A phenylalanine stands out from a helix of PatD, the heterocyst frequency control protein of Cyanobacteriota. It has a methionine beside it and a run of arginines and threonines farther along the helix, and this surface is the target for our 83-residue minibinder.

Here is the target: MLPPIHLQRYQKLLTLLEQLQQSATAPNFEGTDLKKDFQKVQQFFQNQVMTLTSEELDPEVAARWQSLQTEIHRSLRLLQTDVMFLQASRQATTSQQRQARLCDRVEQLIGYVKALLEQT

And here is the starting binder: SEEESDEDLTEEEKKERNERLWKKMVKVQKKNKKETIAQLKKVIKRYDKNGHSKEDFRSIISLLDELVEIEIALVEFRELLNQ

Every structure here is predicted, and every verdict on binding is computed from those structures rather than measured.

The binder meets PatD mainly through its second and third helices. Binder M25 and V28 lie against target M84, while binder A73, E76 and F77 surround that phenylalanine, F85. Target R77 forms hydrogen bonds with binder T36 and Q39 and a salt bridge with binder E66. Each mutant is made from the best design so far, which we call the baseline.

We begin with S62T, in the third helix, and the calculation rates it about level with the baseline. The serine rests against target R74. Threonine keeps that contact, adds target T70 and hydrogen-bonds to target E71, but the extra contacts bring no clear advantage, so serine stays.

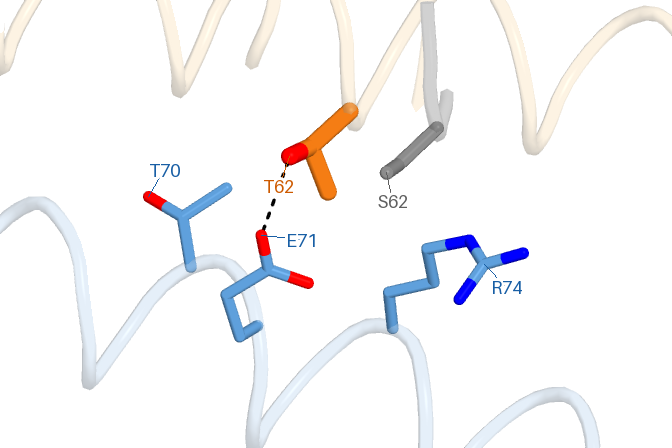
S62T, with the old side chain in gray, the new one in orange and target T70, E71 and R74 in blue. Here and below, any dashes link polar atoms that lie close in one sampled model; a bond that most other predictions lack is treated as absent in the text.

E55D/S59E, on the same helix, is strongly disfavored by the calculation. Both original residues only graze the target near S67, and the mutant cannot be placed reliably. A glutamate at 59 might be repelled by nearby target E71, but we cannot separate the two mutations.

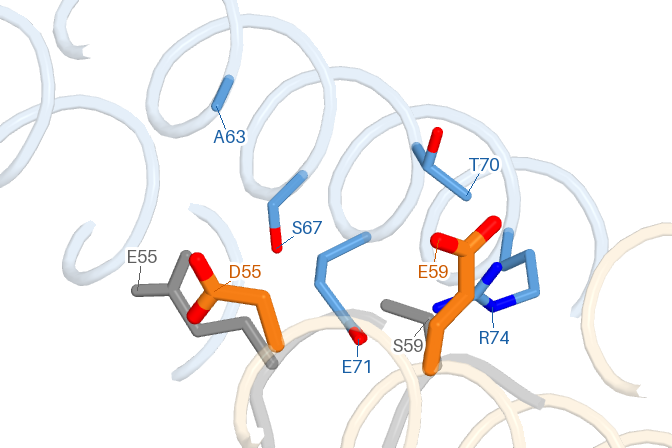
E55D/S59E with target A63, S67, T70, E71 and R74.

Farther along that helix, E76F underperforms in silico. The glutamate both leans on target F85 and forms a salt bridge with target R98. Phenylalanine keeps only the F85 contact, which suggests that an aromatic ring does not make up for the lost charge pair.

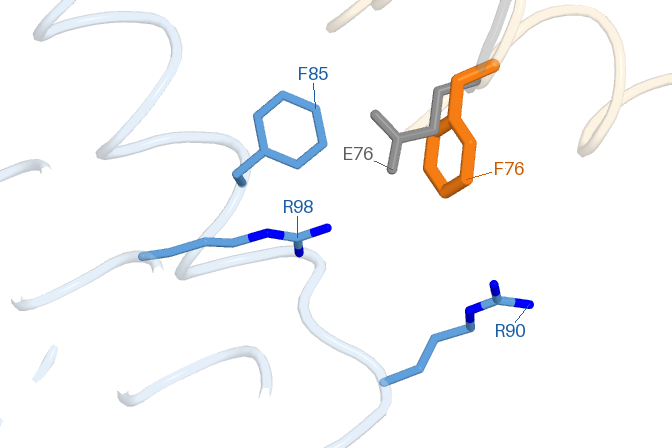
E76F beside target F85, R90 and R98.

L63W is computed to be highly unfavorable. The leucine, also in the third helix, sits against target T70, and with tryptophan no dependable complex emerges. Perhaps the double ring needs more room than this spot offers.

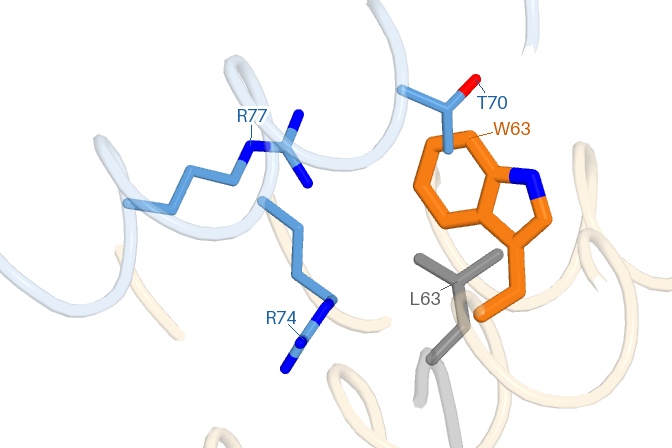
L63W and target T70, R74 and R77.

E2D/L21Y outperforms the starting design in silico and becomes the baseline. Neither old residue has a steady partner on the target. Now D2, in the first helix, brushes target K35, while Y21, in the second, lies against target M84, Q87 and A88, hydrogen-bonding to Q87 and the backbone of M84. A ring tipped with a hydroxyl suits such a partly polar patch, although this mutant does not isolate its contribution.

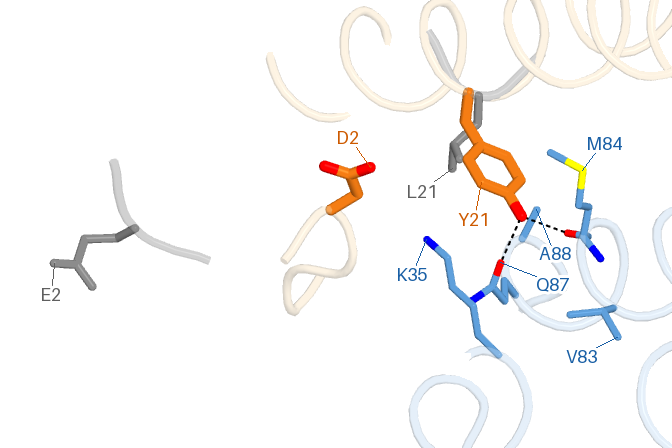
E2D/L21Y with target K35, M84, Q87 and A88.

S1N, at the binder's tip, makes no appreciable difference to the calculation. Serine has no consistent contact, and asparagine only skims target K35 and Q87, probably too lightly to matter. We keep the baseline.

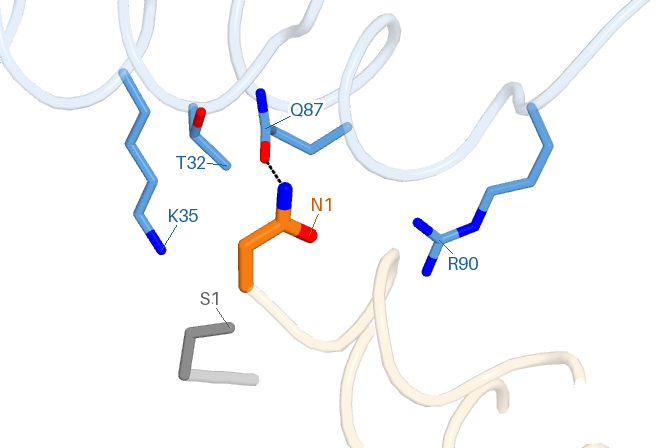
S1N near target K35, Q87 and R90, with the old binder laid onto the new pose.

With V28F, in the second helix, the design underperforms badly in silico. Valine and phenylalanine both touch target Q80 and M84, but the mutant loses a hydrogen bond from binder N32 to target Q80. The bulkier ring may disturb the fit around it.

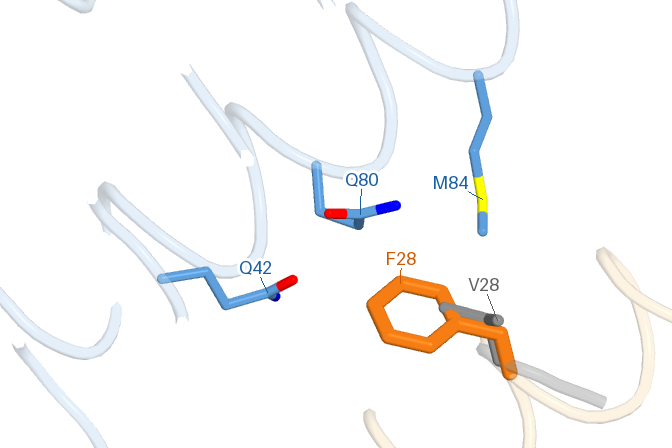
V28F among target Q42, Q80 and M84.

D2I is computed to be roughly neutral and is not carried forward. A glancing contact with target K35 gives way to one with target R90, so the aspartate seems dispensable. Binder N32 loses its bond to target Q80 here too, which warns us that this loss alone is unlikely to explain V28F.

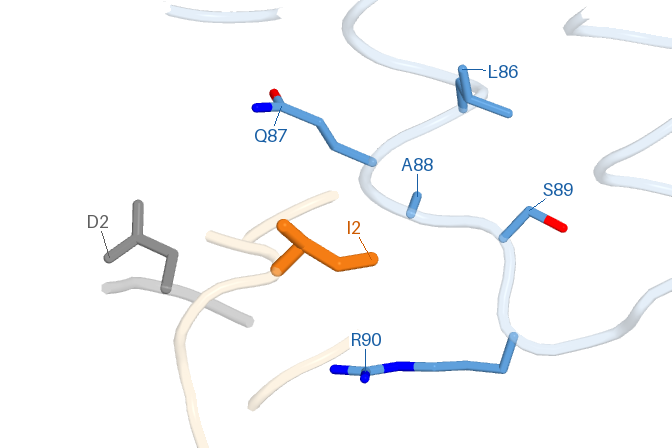
D2I near target Q87, A88 and R90, with the old binder superimposed on the new pose.

The calculation heavily disfavors M25Q. From the second helix, methionine reaches both M84 and F85 of the target. Glutamine holds only M84, and neighboring binder V28 and N32 lose their contacts with target Q80. The two side chains are similar in length, so the likely trouble is a polar amide on a hydrophobic patch.

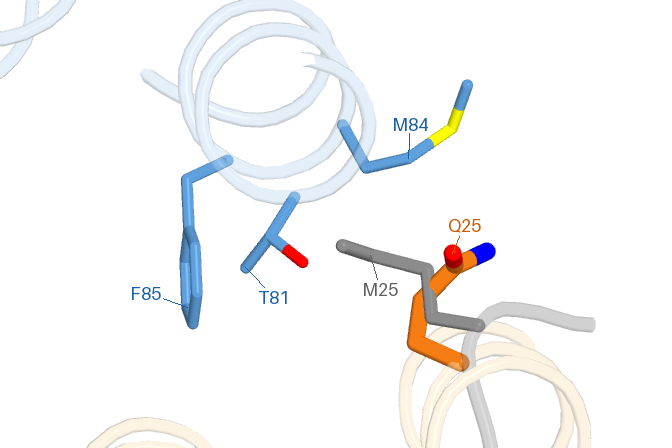
M25Q facing target T81, M84 and F85.

E3N/M25Q also falls far below the baseline in silico. Binder E3, in the first helix, had rested on target Q87, but the mutant gives no trustworthy arrangement to inspect. Since M25Q is so costly alone, we learn little about E3N.

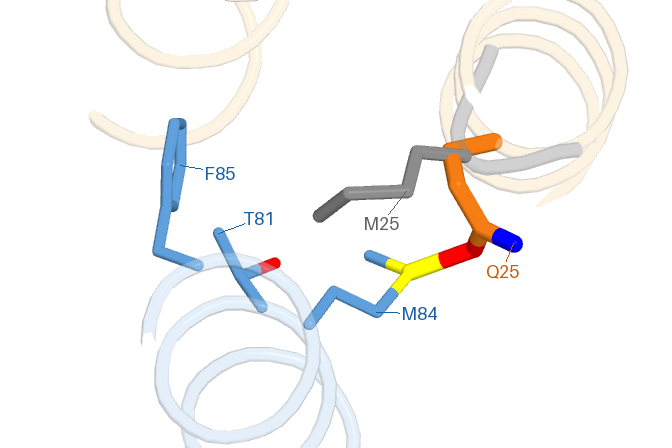
The M25Q mutation of this pair, with target T81, M84 and F85.

N32K, in the second helix, is computed to be very unfavorable. The asparagine lies against target R77 and hydrogen-bonds to target Q80, whereas with lysine the binder's placement becomes uncertain. A longer, positively charged side chain next to that arginine is a plausible cause.

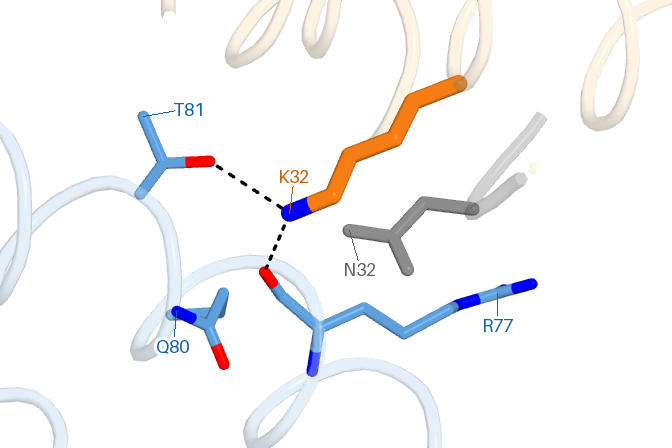
N32K beside target R77, Q80 and T81.

V28R is disfavored by the calculation, though less severely than V28F. Arginine still meets target Q80 and M84, but binder Y21 loses both its packing and its hydrogen bond at target M84. Both larger replacements disturb their neighbors, which suggests that this position suits a compact side chain.

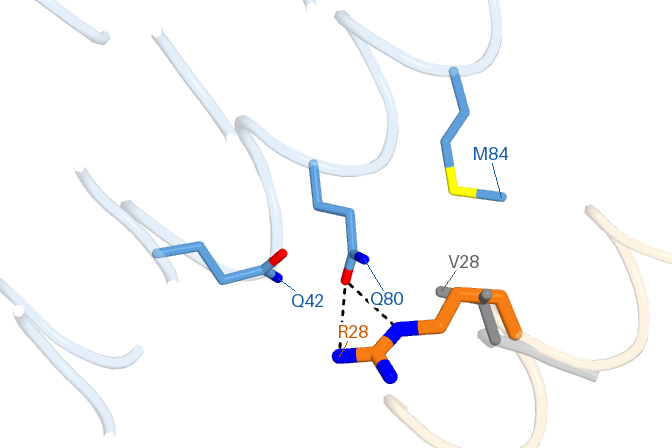
V28R among target Q42, Q80 and M84.

R46K/F77Y underperforms by a wide margin in silico. In the baseline, R46 on the binder's second helix hydrogen-bonds to target Q66, and F77 on its third lies against target F85. The mutant yields no reliable pose, so we cannot tell whether the lysine, the added hydroxyl or both are responsible.

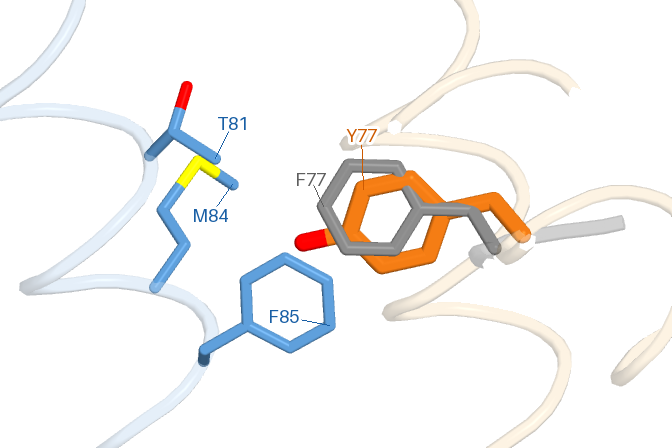
F77Y with target T81, M84 and F85, the mutant laid onto the earlier design's pose.

E66S leaves the computed result essentially unchanged. This third-helix glutamate touches target R74, R77 and L78 and forms a salt bridge with R77, while serine retains only R74. The contacts would lead us to expect a penalty, and they do not explain its absence. Glutamate stays in the baseline.

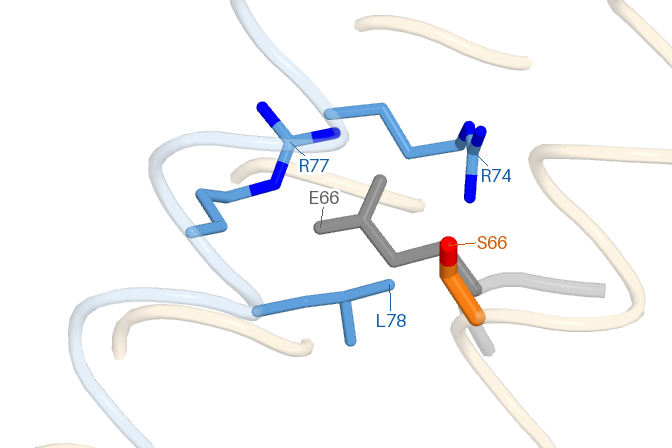
E66S facing target R74, R77 and L78.

S59L is favored by the calculation and joins E2D/L21Y in the baseline. Where serine touches target T70, leucine spreads from the third helix across target S67, T70 and E71, and binder R46 gains a hydrogen bond to target S67. Even polar residues have carbon surfaces, and leucine presumably covers them without bringing a negative charge toward E71, as the earlier glutamate would.

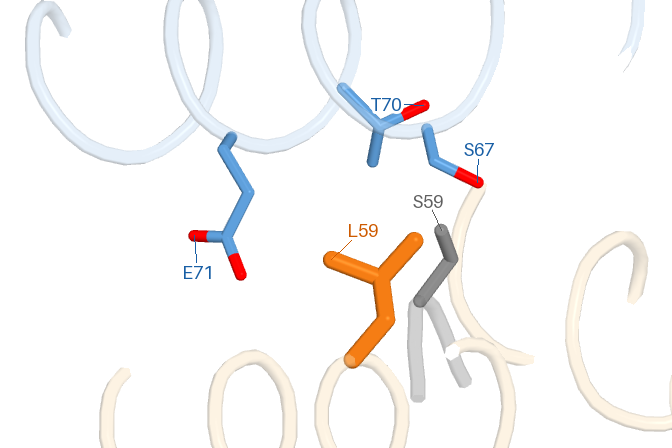
S59L with target S67, T70 and E71.

E55K/E66A is computed to be sharply unfavorable. Binder E55 had rested on target S67, and binder E66 had paired with target R77, but the mutant has no well-defined position on the target. The tolerance for E66S casts suspicion on E55K. Still, alanine is not serine and the baseline has changed, so the cause remains open.

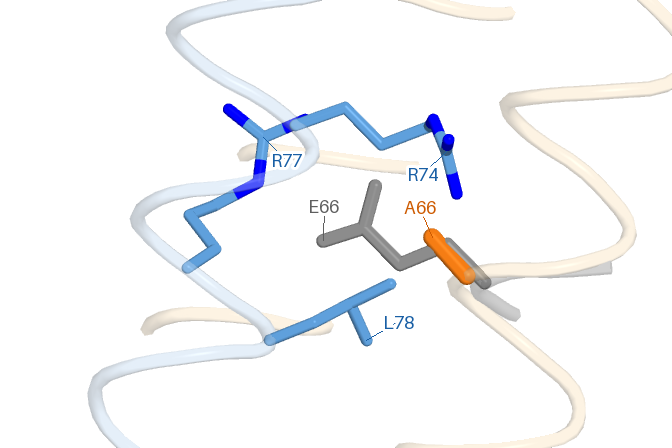
E66A beside target R74, R77 and L78.

M25F far outperforms the baseline in silico and is kept. Phenylalanine preserves the methionine's contacts with target M84 and F85 and adds target T81. Nearby, binder F77 now reaches target A88 and binder L80 meets target F85, although binder Y21 loses its backbone hydrogen bond and binder W22 lets go of A88. Taken with M25Q, this suggests that the patch rewards a broad hydrophobic side chain.

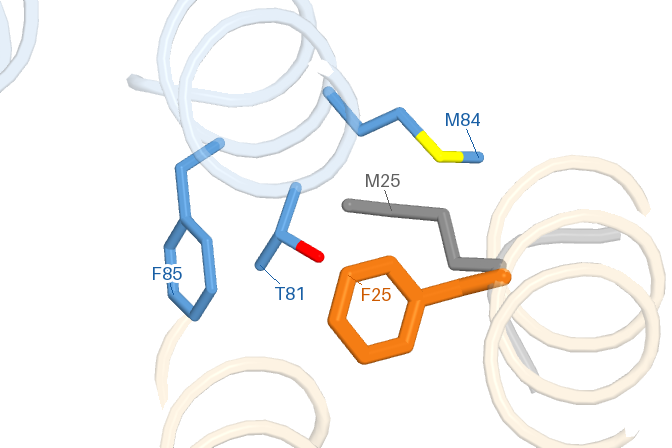
M25F facing target T81, M84 and F85.

The best design overall is therefore E2D/L21Y/M25F/S59L, which has a confidently predicted interface and is strongly favored over the start by the calculation.

Its sequence is: SDEESDEDLTEEEKKERNERYWKKFVKVQKKNKKETIAQLKKVIKRYDKNGHSKEDFRLIISLLDELVEIEIALVEFRELLNQ

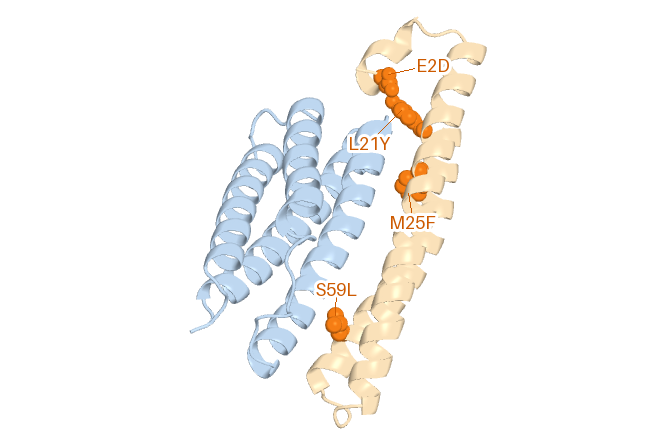
The whole final complex, with the target in pale blue, the binder in pale orange and the side chains that differ from the start as orange spheres.

So what does PatD want from a binder? Above all, the predictions favor hydrophobic cover for target M84 and F85, with phenylalanine at binder position 25, a compact valine at 28, and binder A73, F77 and L80 closing in from the third helix. Binder Y21 borders this patch at target A88, though it was only introduced as part of a pair. At the other end of the site, they favor leucine at 59 against target T70 and E71, beside the existing leucine at 63.

Around the target's arginines, the modelled interface is polar. Binder N32, E35, T36 and Q39 gather around target R77, and glutamate at binder 76 pairs with target R98. That glutamate appears worth keeping, whereas the one at binder 66 can give way to serine at little computed cost.

The predictions argue against a polar amide at binder position 25, large side chains at 28, tryptophan at 63 and lysine at 32. They also suggest caution at 46, 55 and 77, which were changed only in disfavored pairs. Added bulk is favored where it appears to cover open target surface, and disfavored where a smaller side chain already seems to fit.